# Fitting a helical minibinder to the phosphocarrier protein HPr

A histidine, the residue on which HPr carries a phosphoryl group during bacterial sugar uptake, marks the site explored here. The target is the phosphocarrier protein HPr from Arthrobacter, and its partner is a helical minibinder of 78 residues.

Target sequence: MYTRKATIAASVGLHARPAAVFVRAVNKTGLPITLAKAGLAPVDGRSLLEVMSADFACGCEVEIAVAAGSHDDSHVRRAIDQLAQLLLTDLTDPA

Starting binder sequence: STEEVREIMNQAPREAVEHGATNEQFIKVGAKLVRFVLEETDSEELRRRLRDFIKARRDRSTDPEFKAKAKALIERLQ

Structure prediction before any mutation:
Amino acid sequence: MYTRKATIAASVGLHARPAAVFVRAVNKTGLPITLAKAGLAPVDGRSLLEVMSADFACGCEVEIAVAAGSHDDSHVRRAIDQLAQLLLTDLTDPA
Amino acid sequence: STEEVREIMNQAPREAVEHGATNEQFIKVGAKLVRFVLEETDSEELRRRLRDFIKARRDRSTDPEFKAKAKALIERLQ
Repeated sequence: MYTRKATIAASVGLHARPAAVFVRAVNKTGLPITLAKAGLAPVDGRSLLEVMSADFACGCEVEIAVAAGSHDDSHVRRAIDQLAQLLLTDLTDPA
Repeated sequence: STEEVREIMNQAPREAVEHGATNEQFIKVGAKLVRFVLEETDSEELRRRLRDFIKARRDRSTDPEFKAKAKALIERLQ
């Protein structure tokens, strides 16, 4: 299973606006993306409610994965790589 | 911007209804939304919508601790 770790770069963390930007990107993938902090249960990356509730602070390392299911491997890899790169940005204004 | 605030205000409340957010999740996310609305816009429409959203959940609840926390959030939006 392909997964990737990324560190939250947004100075305010994944609250309101950064969370909305990320969740929109997740939903565009069409995949059941999950986010997990070490030692904690994964949250649904498609859910703004769950992402905001998880308190992903700046500097927090998260693991990006896809929930179990039958998915195309190359699509999964591209999506996870894109989302990891997005988390390395400020998440306030995509170029 | 007011439009970005409106978009977030549409998505998070809809999910809370559809996914059956717990009282704890609701208060945590509600507090973040209250702060965001107050910091990013002067729109009375958006303040009213958030107030009404929190009131609806408060009025359905029988949990006095949740109702008190919800009341505090509503008061911040006055």

Each trial makes one or more swaps in the parent sequence, meaning the best design so far. All structures and outcomes come from computation, and none has been measured in an experiment.

## The binder's first and second helices

Trial 1 changes glutamate 15 to glutamine in the binder's first helix. The sequence containing this swap is predicted to bind the target more loosely. The swap removes a negative charge with little change in shape, but neither version has a reliable placement on HPr, so contacts cannot explain the result. Glu15 stays.

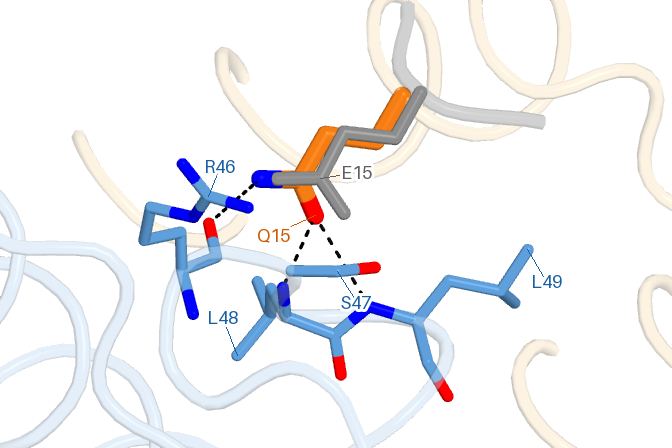
Glutamate 15 to glutamine, with the old side chain in gray, the new one in orange, and target Arg46, Ser47, Leu48 and Leu49 in blue. These views use one predicted model apiece and draw its polar contacts as dashes; a bond that most other predictions lack is treated as absent in the text.

Trial 2 changes lysine 32 to glutamine in the second helix. This greatly stabilizes the modelled complex. The binder now takes up a well-defined position, with its Gln32 resting against target His15 and Met52 and hydrogen bonding to the backbone of target Ala16 and Met52. A neutral amide can both donate and accept hydrogen bonds, whereas lysine's charged tip only donates, which may be why glutamine can bridge these stretches of backbone. Gln32 joins the parent sequence.

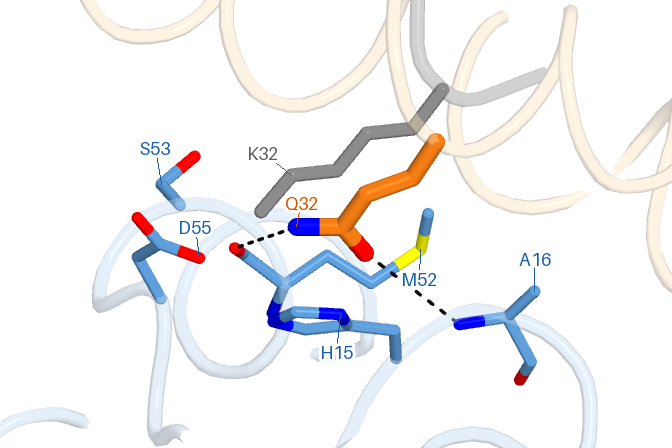
Lysine 32 to glutamine, beside target His15, Ala16, Met52, Ser53 and Asp55.

Trial 3 changes phenylalanine 36 to methionine, one turn further along. When this swap enters the parent sequence, predicted binding weakens. The aromatic ring lies against target Ala16 and Arg17, while the slimmer methionine reaches only Ala16. Binder Ile8 also loses touch with target Ala16, and binder Ala12 with target Leu48, suggesting that packing loosens beyond the swapped position. The parent sequence keeps Phe36.

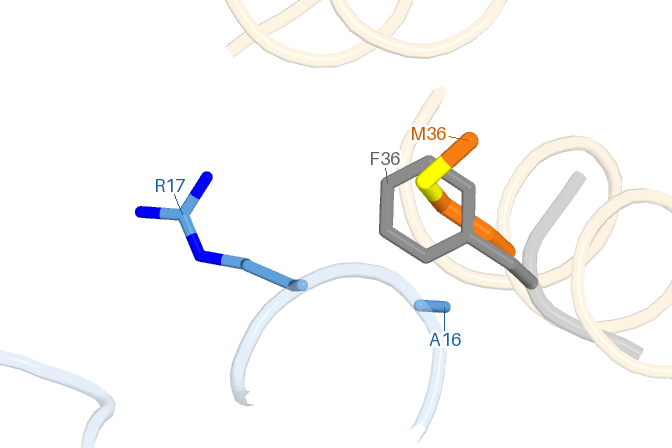
Phenylalanine 36 to methionine, beside target Ala16 and Arg17.

Trial 4 changes glutamine 11 to valine in the first helix. The swap likely makes this a much looser binder. Both side chains pack against target Leu48, and the variant even adds a salt bridge from binder Glu7 to target Arg24 and packing from binder Val29 to target Leu49. The contacts therefore do not explain the loss. One possibility is that valine, which branches close to the backbone, suits the helix poorly. Gln11 stays.

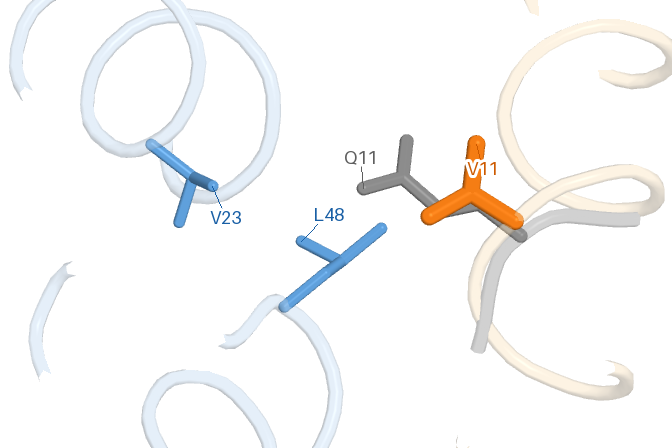
Glutamine 11 to valine, near target Val23 and Leu48.

Trial 5 combines histidine 19 to methionine, glutamine 32 to glycine and phenylalanine 36 to histidine. Computationally, this binder compares very unfavorably with the parent sequence. It no longer settles into a clear position and is discarded. Binder His19 has no lasting contact to lose, but glycine removes the amide that bonds to the target backbone, and histidine offers target Ala16 and Arg17 a more polar ring. Their shares of the damage cannot be separated.

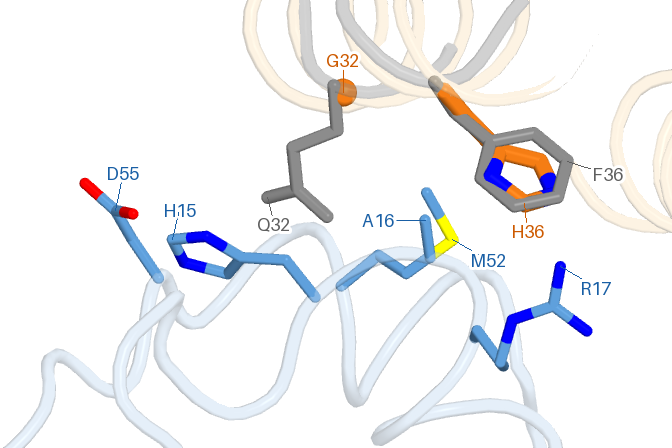
Glutamine 32 to glycine and phenylalanine 36 to histidine, overlaid on the parent's pose near target His15, Ala16, Arg17, Met52 and Asp55.

## Around target Ser47, Leu48 and Leu49

Trial 6 changes glutamate 15 to glutamine again, now with Gln32 present. The predicted consequence is greatly weakened binding. In the parent, binder Glu15 nestles against target Ser47, Leu48 and Leu49, hydrogen bonding to the serine and to the backbone of both leucines. With glutamine, the binder's placement becomes uncertain.

These leucines begin a target helix, where exposed backbone NH groups and a partial positive charge tend to welcome a carboxylate. A neutral amide is probably a poorer cap for that helix end, despite its similar shape. Glu15 is retained.

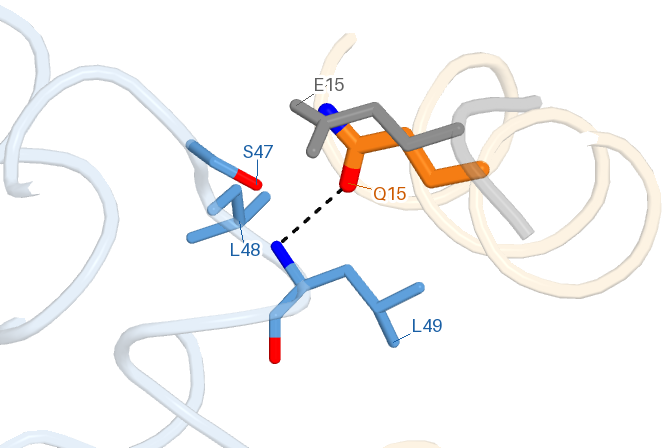
Glutamate 15 to glutamine, facing target Ser47, Leu48 and Leu49.

Trial 7 changes valine 5 to isoleucine, glutamate 15 to arginine and alanine 16 to histidine, all in the first helix. The resulting sequence is predicted to bind far more loosely. Binder Val5 and Ala16 only graze target Arg17 and Leu49, respectively, and the variant has no dependable binding position. Arginine plausibly brings an unsuitable charge to the helix end, although the other swaps may contribute. None is kept.

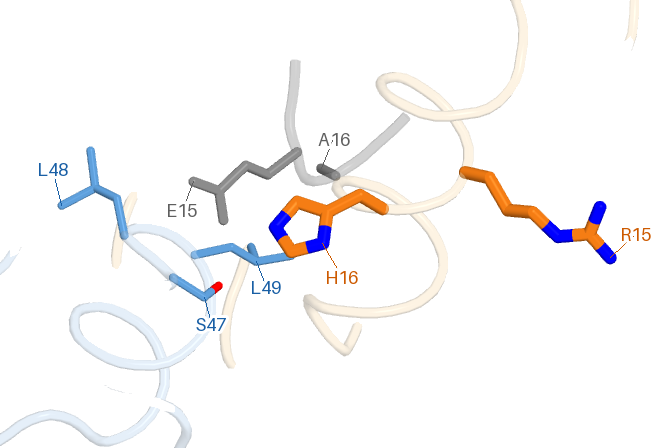
Glutamate 15 to arginine and alanine 16 to histidine, overlaid on the parent's pose beside target Ser47, Leu48 and Leu49.

Trial 8 changes proline 13 to methionine, histidine 19 to glutamate and phenylalanine 36 to methionine. Together they stabilize the modelled complex. Unlike the histidine, binder Glu19 engages the target, hydrogen bonding to Ser47 and leaning on Leu49 despite the nearby negative charge of target Glu50. Binder Lys28 gains a salt bridge to target Asp55. Position 13 makes no persistent contact before or after, but removing a proline may steady the first helix.

Binder Met36 again touches target Ala16 without reaching Arg17. The packing lost by binder Ile8 and Ala12 in trial 3 is lost here too, as is that of binder Glu15 on target Leu49. Since Met36 is unfavorable alone, its companions may be compensating for it. All three swaps enter the parent sequence.

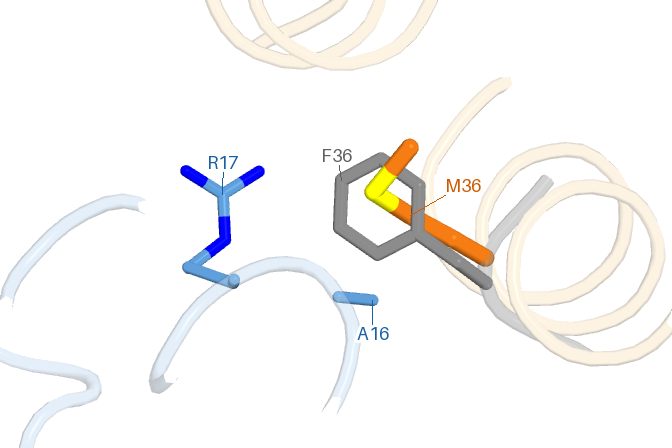
Phenylalanine 36 to methionine, shown with target Ala16 and Arg17.

## Target Met52 and the binder's periphery

Trial 9 changes leucine 33 to tryptophan in the second helix. With this swap in the parent sequence, predicted binding weakens sharply. Leucine packs against target Met52, whereas tryptophan hardly brushes it. The large, rigid ring probably cannot fit the space that leucine fills, so a bigger hydrophobic residue yields less contact. Leu33 stays.

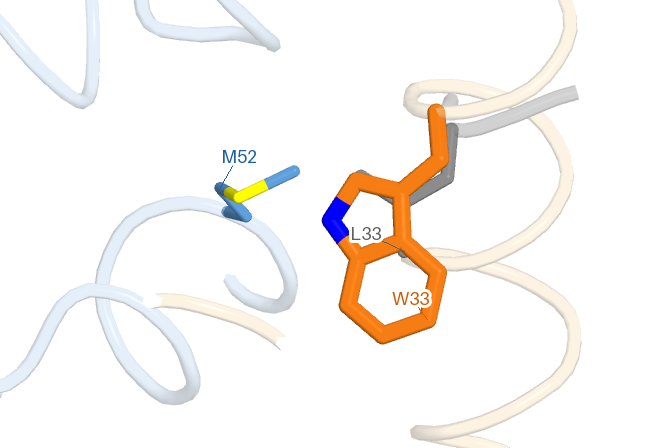
Leucine 33 to tryptophan, beside target Met52.

Trial 10 changes lysine 71 to glutamine in the fourth helix. This likely makes the binder neither tighter nor looser. Neither residue has sustained contact with HPr. The hydrogen bond from binder Glu15 to target Ser47 disappears without evident cost, hinting that it is dispensable in this parent. The swap is not carried forward.

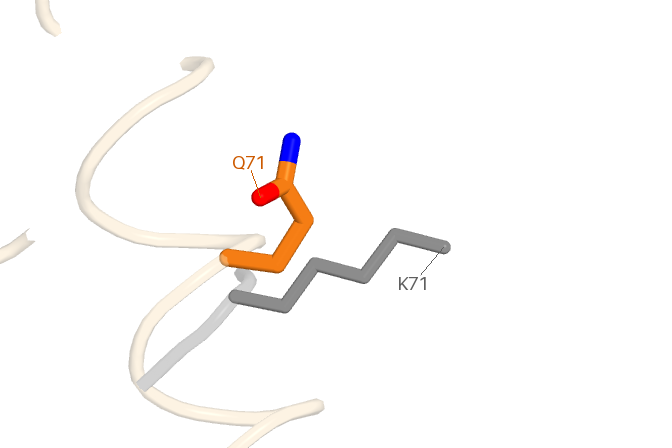
Lysine 71 to glutamine, with no target residue close enough to draw.

## Along the first helix, from target Arg24 to Leu49

Trial 11 changes glutamine 11 to tryptophan, glutamate 15 to isoleucine and, in the loop after the first helix, alanine 21 to leucine. Computationally, this binder compares unfavorably with the parent sequence. Trp11 extends from target Leu48 onto Ala20, Val23 and Arg24, and Leu21 keeps the alanine's contact with target Leu49. Binder Val29 and Arg35 add packing on target Leu49 and Val12, respectively.

However, Ile15 only rests on target Leu49 and cannot make the glutamate's hydrogen bonds. Binder Glu19 also loses its bond to target Ser47, while escaping Glu50. The extra nonpolar contact apparently fails to repay the lost polar bonds, and the parent sequence stands.

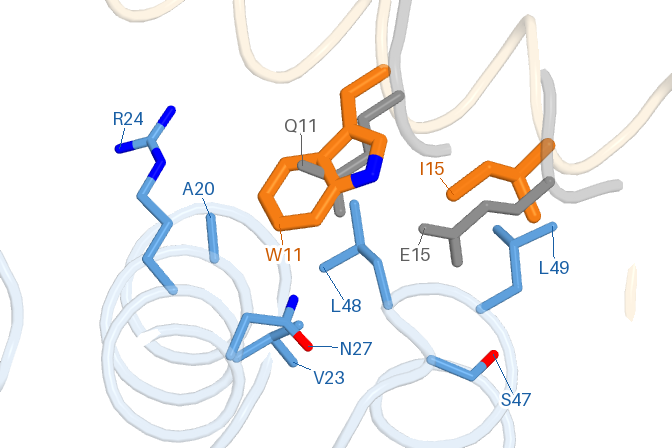
Glutamate 15 to isoleucine and glutamine 11 to tryptophan, among target Ala20, Val23, Arg24, Ser47, Leu48 and Leu49.

Trial 12 changes glutamine 11 to glutamate. The predicted consequence is essentially preserved binding. Glu11 still packs against target Leu48 and adds a salt bridge to target Arg24, while binder Lys28 gains a hydrogen bond to the backbone of target Ser53. Binder Glu15, though, loses its bond and packing with target Ser47. These changes may cancel, and exposed salt bridges often add little because water competes for both charges. Gln11 remains.

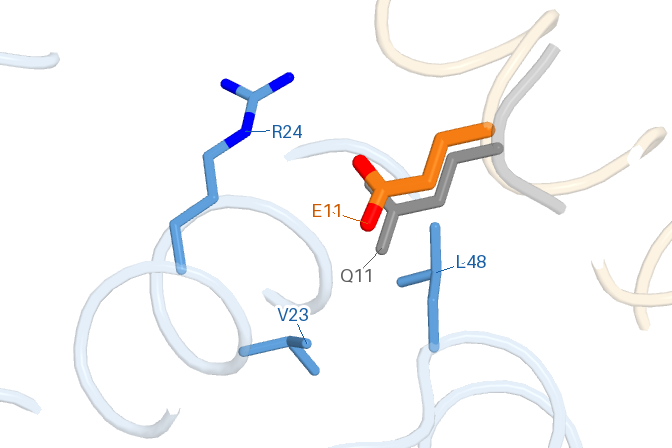
Glutamine 11 to glutamate, near target Val23, Arg24 and Leu48.

Trial 13 changes valine 5 to alanine, glutamine 11 to lysine and alanine 12 to leucine. The sequence containing these swaps is predicted to bind more loosely. Ala5 gives up a faint contact with target Arg17, and Lys11 stays on target Leu48. Leu12 presses against target Leu48, Leu49 and Met52, where alanine only skims Leu48 and Met52. Meanwhile binder Leu33 loses target Met52, and binder Glu15 loses its bond to target Ser47. Leu12 may displace existing packing, or Lys11 may be repelled by target Arg24. The swaps are dropped.

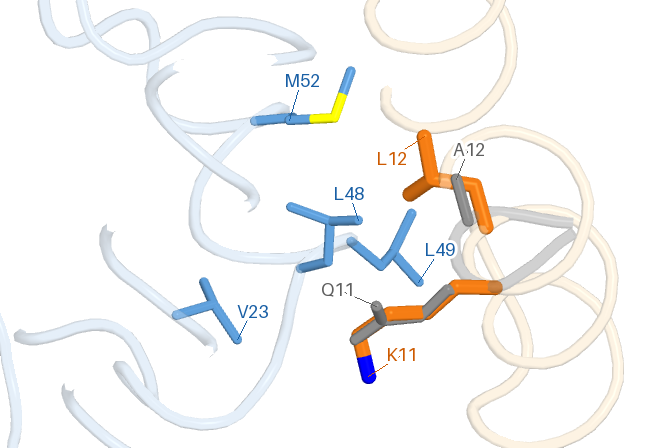
Alanine 12 to leucine and glutamine 11 to lysine, near target Val23, Leu48, Leu49 and Met52.

Trial 14 changes alanine 12 to glutamine, alanine 16 to glutamine and glutamate 19 to aspartate. The combination strongly destabilizes the modelled complex. Gln12 packs against target Leu49, which binder position 16 still only grazes. The shorter Asp19 loses the hydrogen bond to target Ser47 and scarcely reaches Leu49, and binder Glu15 also lets go of Ser47. Reduced reach and added bulk could both disturb this patch. The parent sequence is unchanged.

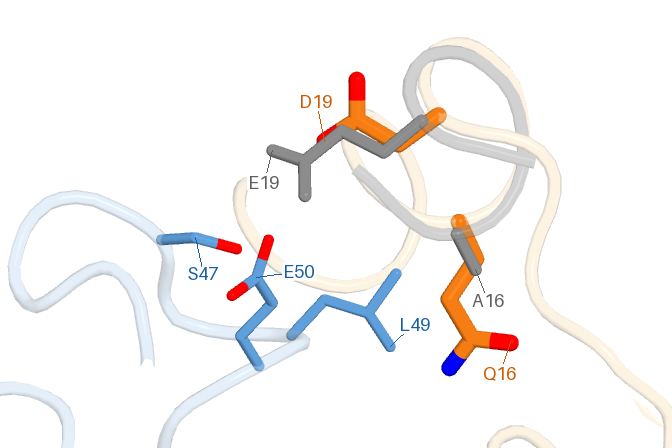
Glutamate 19 to aspartate and alanine 16 to glutamine, beside target Ser47, Leu49 and Glu50.

## Around target His15 and Arg17

Trial 15 changes isoleucine 8 to histidine, glutamate 15 to lysine and glutamine 32 to methionine. When these enter the parent sequence, predicted binding is greatly weakened. No reliable arrangement of the complex remains. Histidine replaces a nonpolar side chain lying on target Arg17 and Ala20, lysine reverses the charge facing the target's helix end, and methionine lacks the bridging amide. Any of these could contribute, and none is kept.

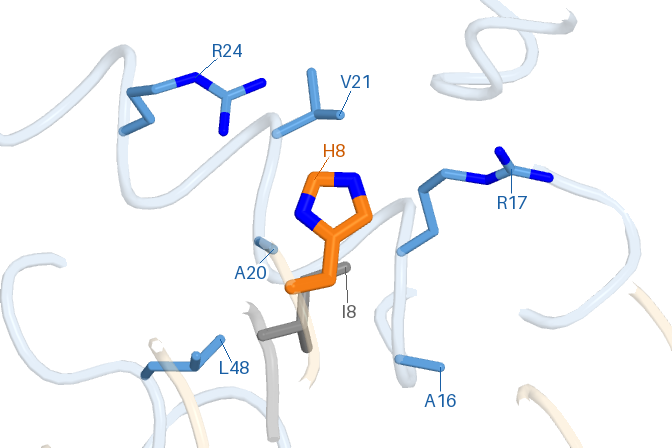
Isoleucine 8 to histidine, among target Ala16, Arg17, Ala20, Val21, Arg24 and Leu48.

Trial 16 changes isoleucine 8 to leucine, alanine 21 to tyrosine and glutamine 32 to leucine. These swaps likely make a far looser binder. Its position is uncertain even with Glu15 intact. Leu32 cannot reproduce glutamine's hydrogen bonds to the target backbone, a plausible cause, but reshaped packing on target Arg17 and Ala20 or a bulky tyrosine beside target Leu49 could also matter. The variant is set aside.

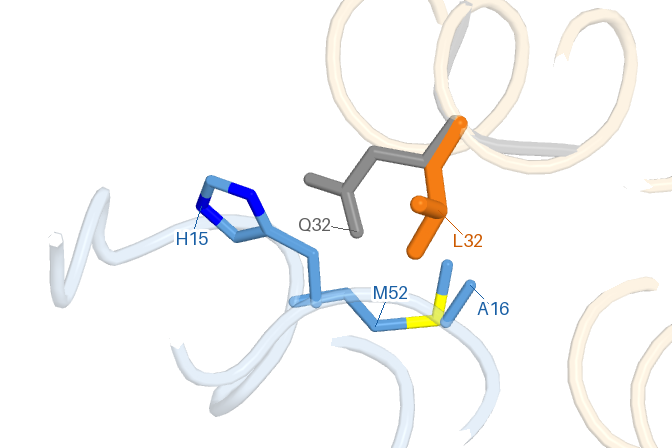
Glutamine 32 to leucine, overlaid on the parent's pose beside target His15, Ala16 and Met52.

## The whole interface

The best design is the one from trial 8, which is predicted to bind far better than the start and has a confidently modelled interface. It carries proline 13 to methionine, histidine 19 to glutamate, lysine 32 to glutamine and phenylalanine 36 to methionine.

Final binder sequence: STEEVREIMNQAMREAVEEGATNEQFIKVGAQLVRMVLEETDSEELRRRLRDFIKARRDRSTDPEFKAKAKALIERLQ

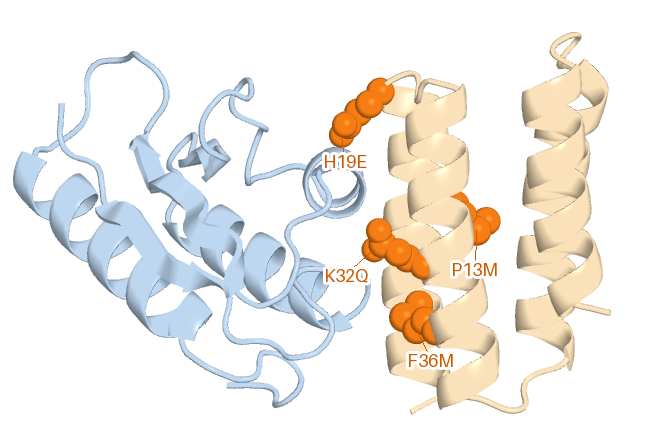
The final complex, with the target in pale blue, the binder in pale orange, and side chains that differ from the start as orange spheres.

The predictions favor a binder that hydrogen bonds to HPr's exposed backbone. Single swaps support this most clearly for binder Gln32, whose amide bridges target Ala16 and Met52, and binder Glu15, whose carboxylate caps the helix at target Leu48 and Leu49. A glutamate at binder position 19 and a proline-free first helix also appear useful, though the evidence comes only from combined swaps.

Around these anchors, the models favor modestly sized side chains. Binder Val29 and Leu33 cover target Met52, binder Gln11 and Ala21 meet target Leu48 and Leu49, and binder Ile8 lies on target Arg17 and Ala20. Binder position 11 tolerates glutamate, while position 36 prefers phenylalanine to methionine when tested alone. Complementary charges line the edges, pairing binder Glu4 and Glu40 with target Arg17 and binder Lys28 with target Asp55.

The predictions argue against valine at binder position 11, tryptophan at 33, and giving up the carboxylate at 15 or the amide at 32, even in exchange for more hydrophobic surface.